The target is methylated-DNA--[protein]-cysteine S-methyltransferase.

Target sequence: MTKIYRYIDLPIALIYSNDLNILLVSDGDFLTGLYFVGQKHMPILDSSYHEQQNCSIFDQTYQELTEYINGTRKEFTVPYRFTGTNFQEKVWSTISTIPYARVMSYKDIANLIFAPKSVRVVANTVARNTLSVIVPCHRVIGTDGRLTGYAGGLELKKKLLELEESYKDMIIL

Starting minibinder sequence: EKIELVSIEEIEDFIVLRLLKGDDEIIYVISKKTGKVYLIEFDDPDVPPEEAMKEVEEVIERAKKE

Modelled complex:
Amino acid sequence: MTKIYRYIDLPIALIYSNDLNILLVSDGDFLTGLYFVGQKHMPILDSSYHEQQNCSIFDQTYQELTEYINGTRKEFTVPYRFTGTNFQEKVWSTISTIPYARVMSYKDIANLIFAPKSVRVVANTVARNTLSVIVPCHRVIGTDGRLTGYAGGLELKKKLLELEESYKDMIIL
Amino acid sequence: EKIELVSIEEIEDFIVLRLLKGDDEIIYVISKKTGKVYLIEFDDPDVPPEEAMKEVEEVIERAKKE
């Protein structure tokens, strides 16, 4: 199966002094990956991956990410698809229900998938999110309020939460 | 007891297989070079997520030296 990818630079001047370098992956019809370059758990770009600049899925993703960073988008409409085990997709689907500027704990997620004693494997699955930002694993925190971990690093996690908090009351027409 | 596949990952020359058997996490780390299998079982369900993540990394680093 052939996968296409594109790197983008997302200007996040409100959060960082540098652009955020992002890897996008698609099957041509759906976004299947959104990763911070240098994060843990990056995909291995083997011979099944081909770089492609002209792709409407990537253009839409870039536009929607730009709007999210600027505070004018709270929900994504780019078509996406999970590529994981049934357990992983259960966890990621549950994470997708966390509203903008709201959080859940790892234990909340474990309870919602009816695996209340499996907090550790839930946390491992959260860290392996293949669609960062769009599937909002930055909104999953410890029960004590600690950020604990994030594939893009704790500084970025904190900045994304602060961004959402700063725009939470803005009415989008 | 039901066994559920949580994840399969390739990390360097190792395959990391995570399973749930009932409530218990079982991790197999398999060297692609030697075929040697390392088992990680957690007997304390309250181990923090970040601490548990480090155990797999430690097994891989140890296995590289063997």

Nothing here rests on a binding experiment: every structure and every outcome is a computed prediction.

## Variant 1: positions 9 and 20

The binder takes two mutations, E to T at position 9 and L to Y at position 20, and predicted binding is greatly reduced. In the starting design, E9 on the first strand forms a salt bridge with the target's R128, while L20 on the second rests against the target's F87, S118 and V121. The variant cannot be placed reliably on the target, so its contacts are unknown. Either the lost charge or the bulkier ring could be responsible. The starting sequence remains the working design.

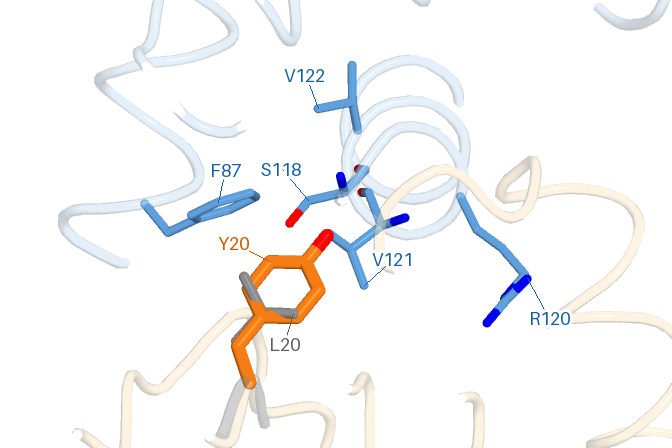
L to Y at position 20, overlaid on the earlier pose, with the old side chain gray, the new one orange and target residues F87, S118, R120, V121 and V122 blue. In every panel, a dashed line is a polar contact in that particular model; some don't hold up in repeat predictions, and the text doesn't count them.

## Variant 2: position 25

With E to M at position 25, on the third strand, the variant is inferior by the score. The glutamate pairs with the target's R120 and lies against its V121. Methionine offers a nonpolar surface but no charge, so the missing salt bridge is a likely cause, although the modelled complex is too uncertain to confirm this.

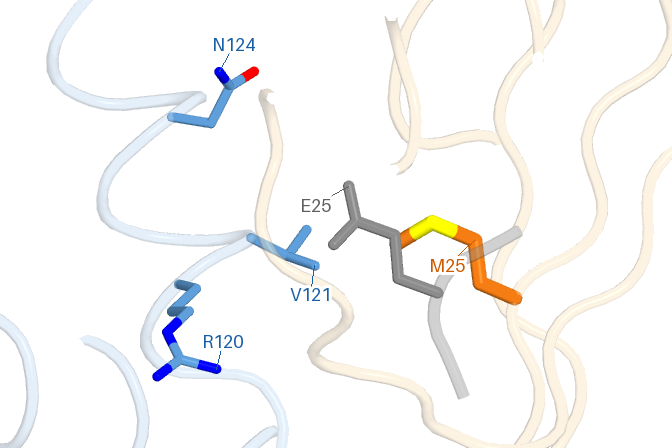
E to M at position 25, with target residues R120, V121 and N124.

## Variant 3: positions 44 and 45

Two loop mutations, D to E at position 44 and P to D at position 45, leave predicted binding essentially unchanged. The binder's D44 has a backbone hydrogen bond with the target's R120, which P45 only grazes, and neither replacement keeps a lasting contact. Elsewhere, binder R18 gains a hydrogen bond to target N124, and binder P49 meets target Y106. These gains may offset the loss. Neither mutation is kept.

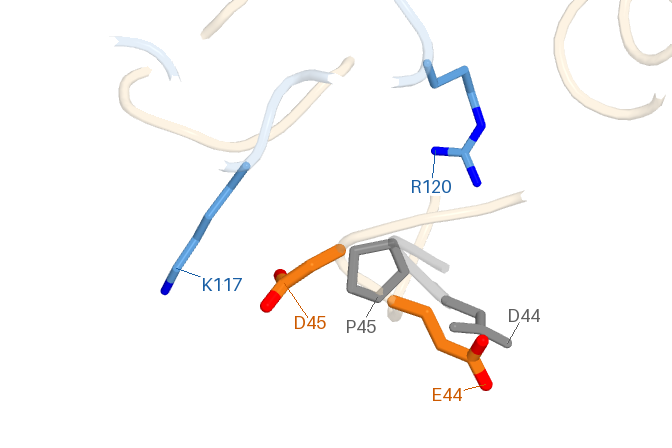
D to E at position 44 and P to D at position 45, with target residues K117 and R120.

## Variant 4: position 53

The mutation is M to D at position 53, in the binder's helix, and predicted binding is greatly improved. The methionine has no consistent partner on the target, whereas the aspartate forms a salt bridge with R128. That target arginine already pairs with the binder's E9, but it also sits near the binder's positively charged R18. A second carboxylate probably adds attraction while easing that repulsion. This variant becomes the working design.

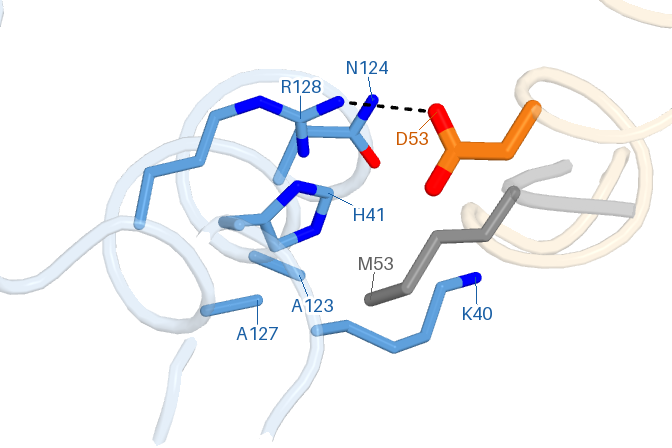
M to D at position 53, with target residues including H41, N124 and R128.

## Variant 5: position 49

Changing P to A at position 49, earlier in the same helix, gives a variant that is superior by the score. In the working design the proline touches the target's R120, A123 and N124, and alanine keeps only the last two. The contacts alone do not explain the gain. Perhaps the smaller residue, with its less constrained backbone, lets the helix settle more comfortably. A49 is carried forward with D53.

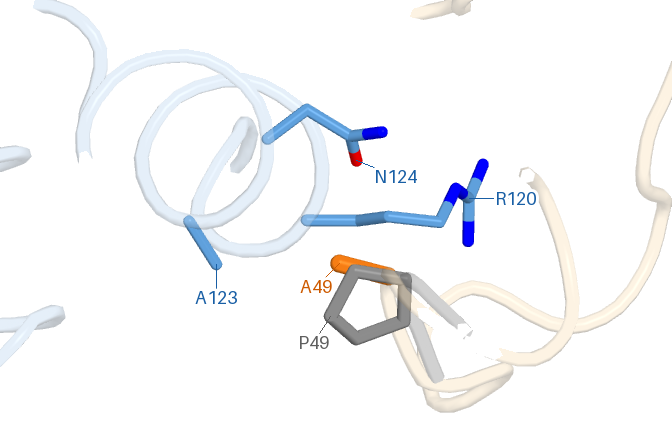
P to A at position 49, with target residues R120, A123 and N124.

## Variant 6: position 49

After A to E at position 49, predicted binding is sharply reduced. The glutamate retains alanine's contacts with the target's A123 and N124 and even adds a salt bridge to its R128. One possibility is that a long, charged side chain is costly to fit here, while R128 already has two acidic partners. An extra salt bridge in a model need not mean a better design, and the alanine stays.

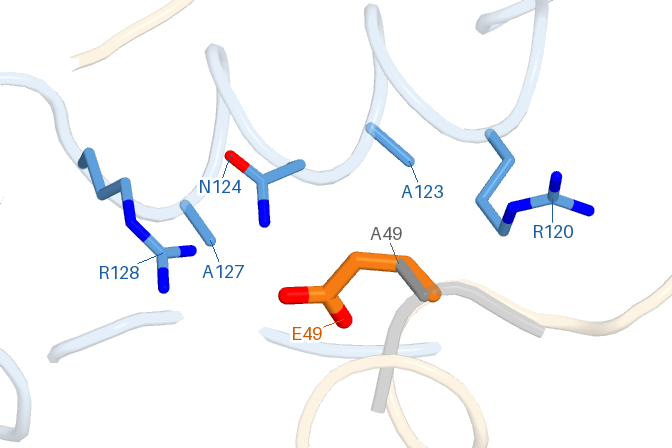
A to E at position 49, with target residues including A123, N124 and R128.

## Variant 7: position 9

A variant with E to V at position 9 is far inferior by the score. The glutamate both lies along the target's R128 and pairs with its charge, whereas valine makes no persistent contact with the target. Valine generally suits a strand, but it appears to lack the reach and charge needed here.

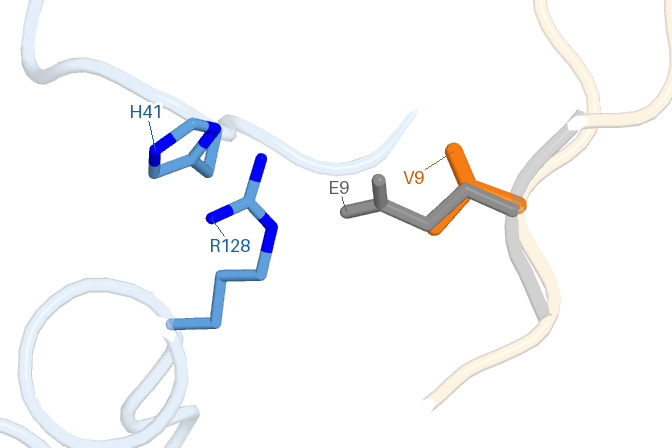
E to V at position 9, with target residues H41 and R128.

## Variant 8: position 4

On the first strand, E to M at position 4 reduces predicted binding. Both side chains rest against the target's F87, but only glutamate forms a salt bridge with its K90. Since the packing survives, the comparison suggests that the charge pair makes a contribution of its own. The working design keeps E4.

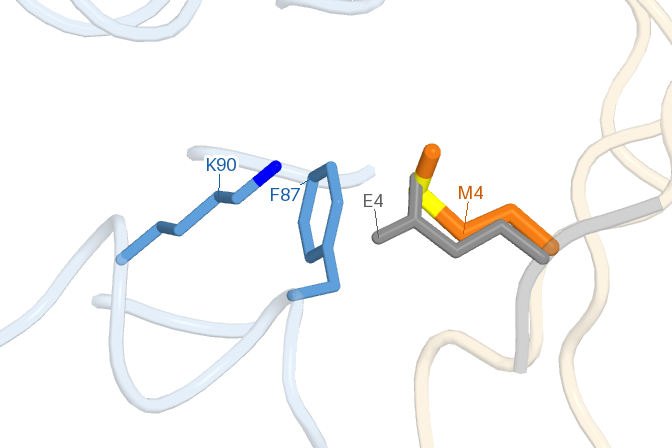
E to M at position 4, with target residues F87 and K90.

## Variant 9: position 53

The mutation D to E at position 53 is inferior by the score. In the working design, the aspartate both hydrogen-bonds to the target's N124 and pairs with its R128. Glutamate preserves the salt bridge but loses the hydrogen bond, and the binder's A49 also loses contact with N124. The charge is the same, so the extra methylene group probably disturbs the local fit.

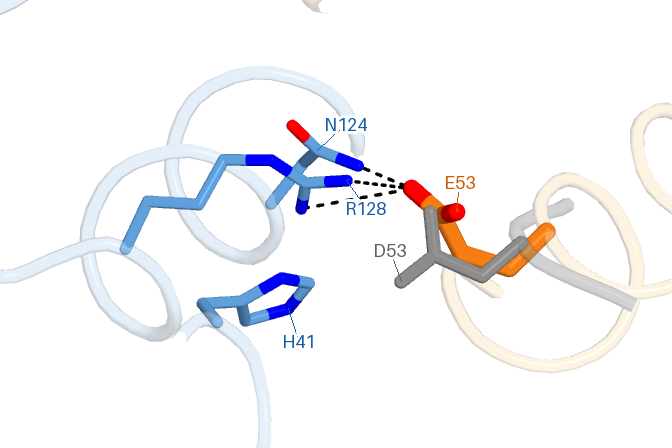
D to E at position 53, with target residues H41, N124 and R128.

## Variant 10: positions 4 and 18

When E to K at position 4 is combined with R to A at position 18, predicted binding is greatly reduced. The lysine gives up glutamate's contacts with the target's F87 and K90 and merely brushes its F114. On the second strand, alanine removes a positive charge near the target's R128 but makes no stable contact itself. Harm from the charge reversal would agree with variant 8, yet the two effects cannot be separated, so the value of removing R18 remains open.

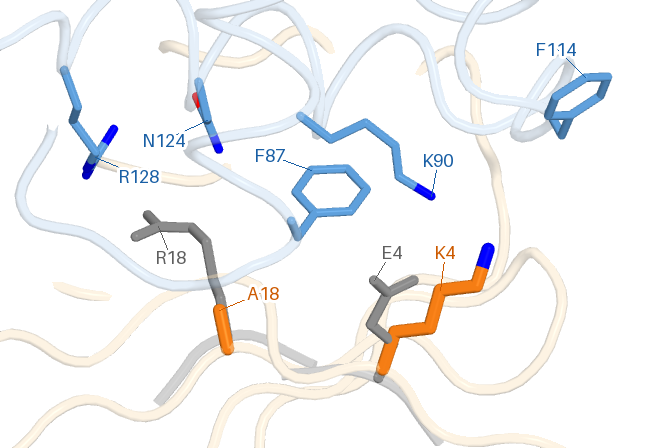
E to K at position 4 and R to A at position 18, with target residues F87, K90, F114, N124 and R128.

## Variant 11: position 7

With S to H at position 7, on the first strand, the design is far inferior by the score. The serine only skims the target's T85 and Q88. Histidine lies against the target's R128 and hydrogen-bonds to it, while the binder's E9 loses its packing with that arginine. The ring may therefore be gaining its contact at the expense of a more valuable one.

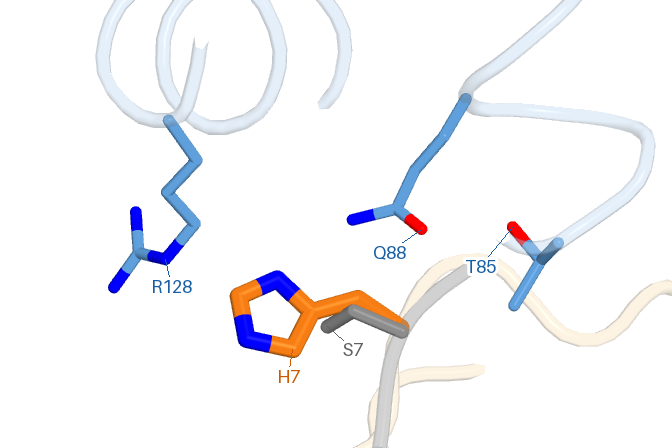
S to H at position 7, with target residues T85, Q88 and R128.

## Variant 12: positions 6 and 49

Together, V to I at position 6 and A to D at position 49 reduce predicted binding by a wide margin. On the first strand, isoleucine keeps valine's backbone hydrogen bond to target T85 and its contacts with target F87 and V121. The aspartate gains a hydrogen bond to target N124 but no longer touches A123. Meanwhile, the binder's L20 loses contact with the target's F87 and S118. Isoleucine may crowd L20, or an acid may be unwelcome at position 49, as variant 6 suggests. This pair cannot tell the two explanations apart.

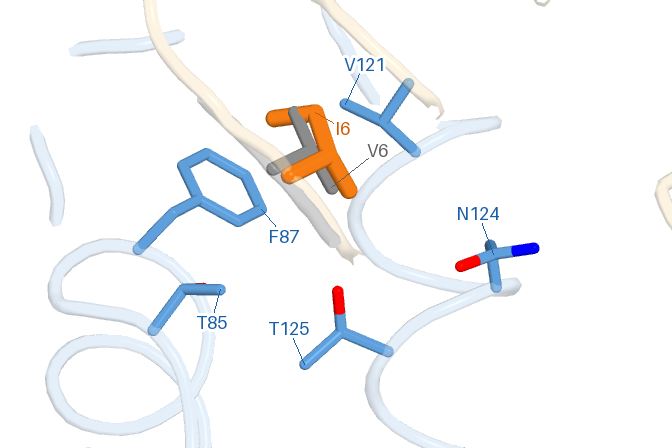
V to I at position 6, with target residues including T85, F87 and V121.

## Variant 13: positions 26 and 48

This variant pairs I to K at position 26 with P to D at position 48, and predicted binding is improved. Position 26, on the third strand, has no regular target contact before or after. Position 48, in the loop preceding the helix, only grazes the target's R120 in either form, and the binder's D44 loses its backbone hydrogen bond to that arginine. These contacts do not account for the gain. Altered loop flexibility or longer-range attraction to R120 might contribute, but neither mutation can be credited alone. Both enter the working design.

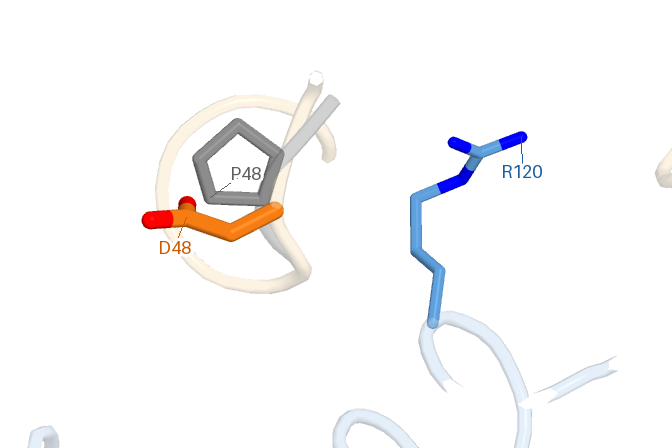
P to D at position 48, with target residue R120.

## Variant 14: position 9

Against the updated working design, E to K at position 9 is far inferior by the score. The packing and salt bridge with the target's R128 both disappear, and lysine finds no steady alternative. It is long enough to reach but is presumably repelled by the arginine, which suggests that length alone is insufficient here.

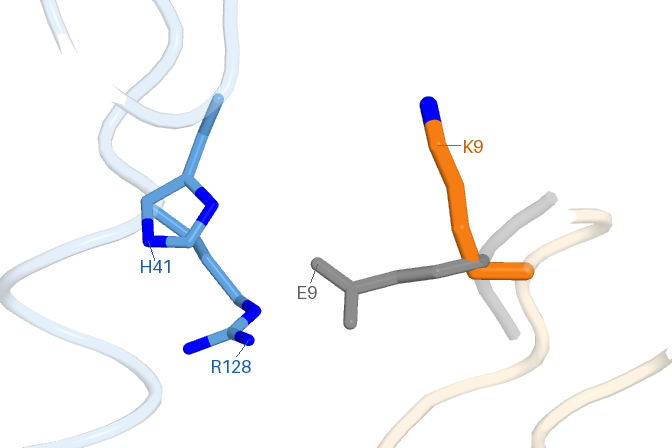
E to K at position 9, with target residues H41 and R128.

## Variant 15: position 9

The mutation E to V at position 9 is now made in a binder carrying K26 and D48, and predicted binding is greatly reduced. As in variant 7, valine replaces neither of glutamate's interactions with the target's R128. The preference for E9 thus holds in both backgrounds.

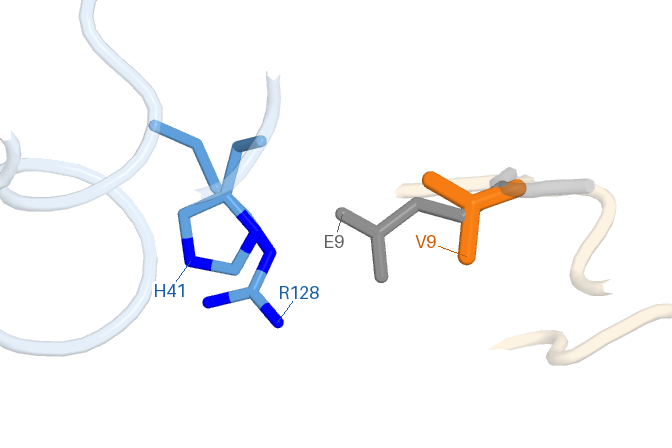
E to V at position 9, with target residues H41 and R128.

## Variant 16: positions 23 and 25

Combining D to N at position 23 with E to Y at position 25 yields a variant far inferior by the score. At position 23, in a loop, asparagine touches the target's K117 as aspartate does. Tyrosine lies against the target's R120 and V121, but the salt bridge to R120 is gone. Read alongside variant 2, this points to a need for negative charge at position 25, although neutralizing position 23 beside a lysine may also carry a cost. Neither mutation is kept.

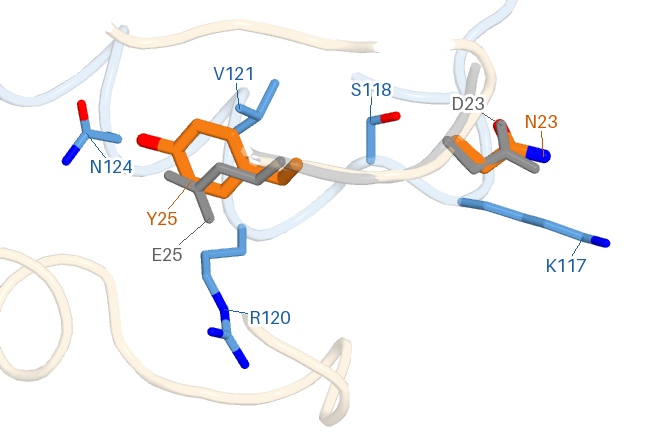
D to N at position 23 and E to Y at position 25, with target residues including K117, R120 and V121.

## The final design and what the target favors

The best design is variant 13, whose modelled interface is confident and whose predicted binding is greatly improved over the start. It carries I to K at position 26, P to D at position 48, P to A at position 49 and M to D at position 53.

Final sequence: EKIELVSIEEIEDFIVLRLLKGDDEKIYVISKKTGKVYLIEFDDPDVDAEEADKEVEEVIERAKKE

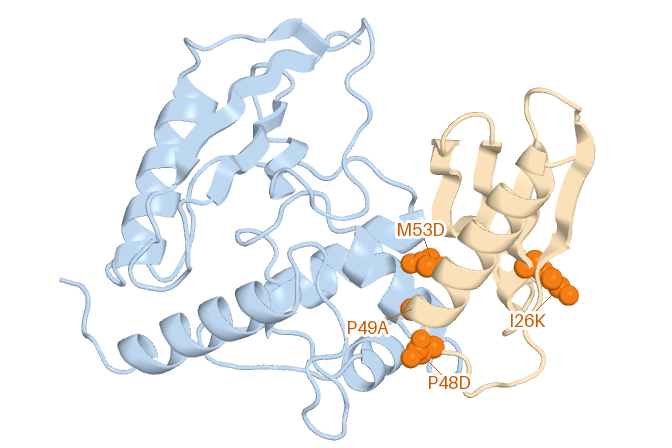
The whole final complex, with the target pale blue, the binder pale orange and the side chains that differ from the start as orange spheres.

The predictions favor a binder that meets the target's positive charges with well-placed acids: E4 for target K90, E25 for target R120, and both E9 and D53 for target R128. At position 53 aspartate is preferred to glutamate, probably because it also hydrogen-bonds to target N124.

Alongside these charge pairs, the binder's nonpolar V6 and L20 cover the target's F87 and V121, and backbone hydrogen bonds link binder V6 to target T85 and binder V47 to target R120. Larger residues at positions 6 and 20 fare poorly, though each is tested only with a second mutation. Small side chains are favored at position 49, where alanine faces the target's A123 and N124, and at position 7, where serine outperforms histidine. The binder's K26 and D48 are favored as a pair despite having little direct contact.

The predictions argue against neutralizing or reversing the salt-bridging acids, putting an acid at position 49, or adding bulky side chains around the target's R128 once the binder's E9 and D53 already engage it.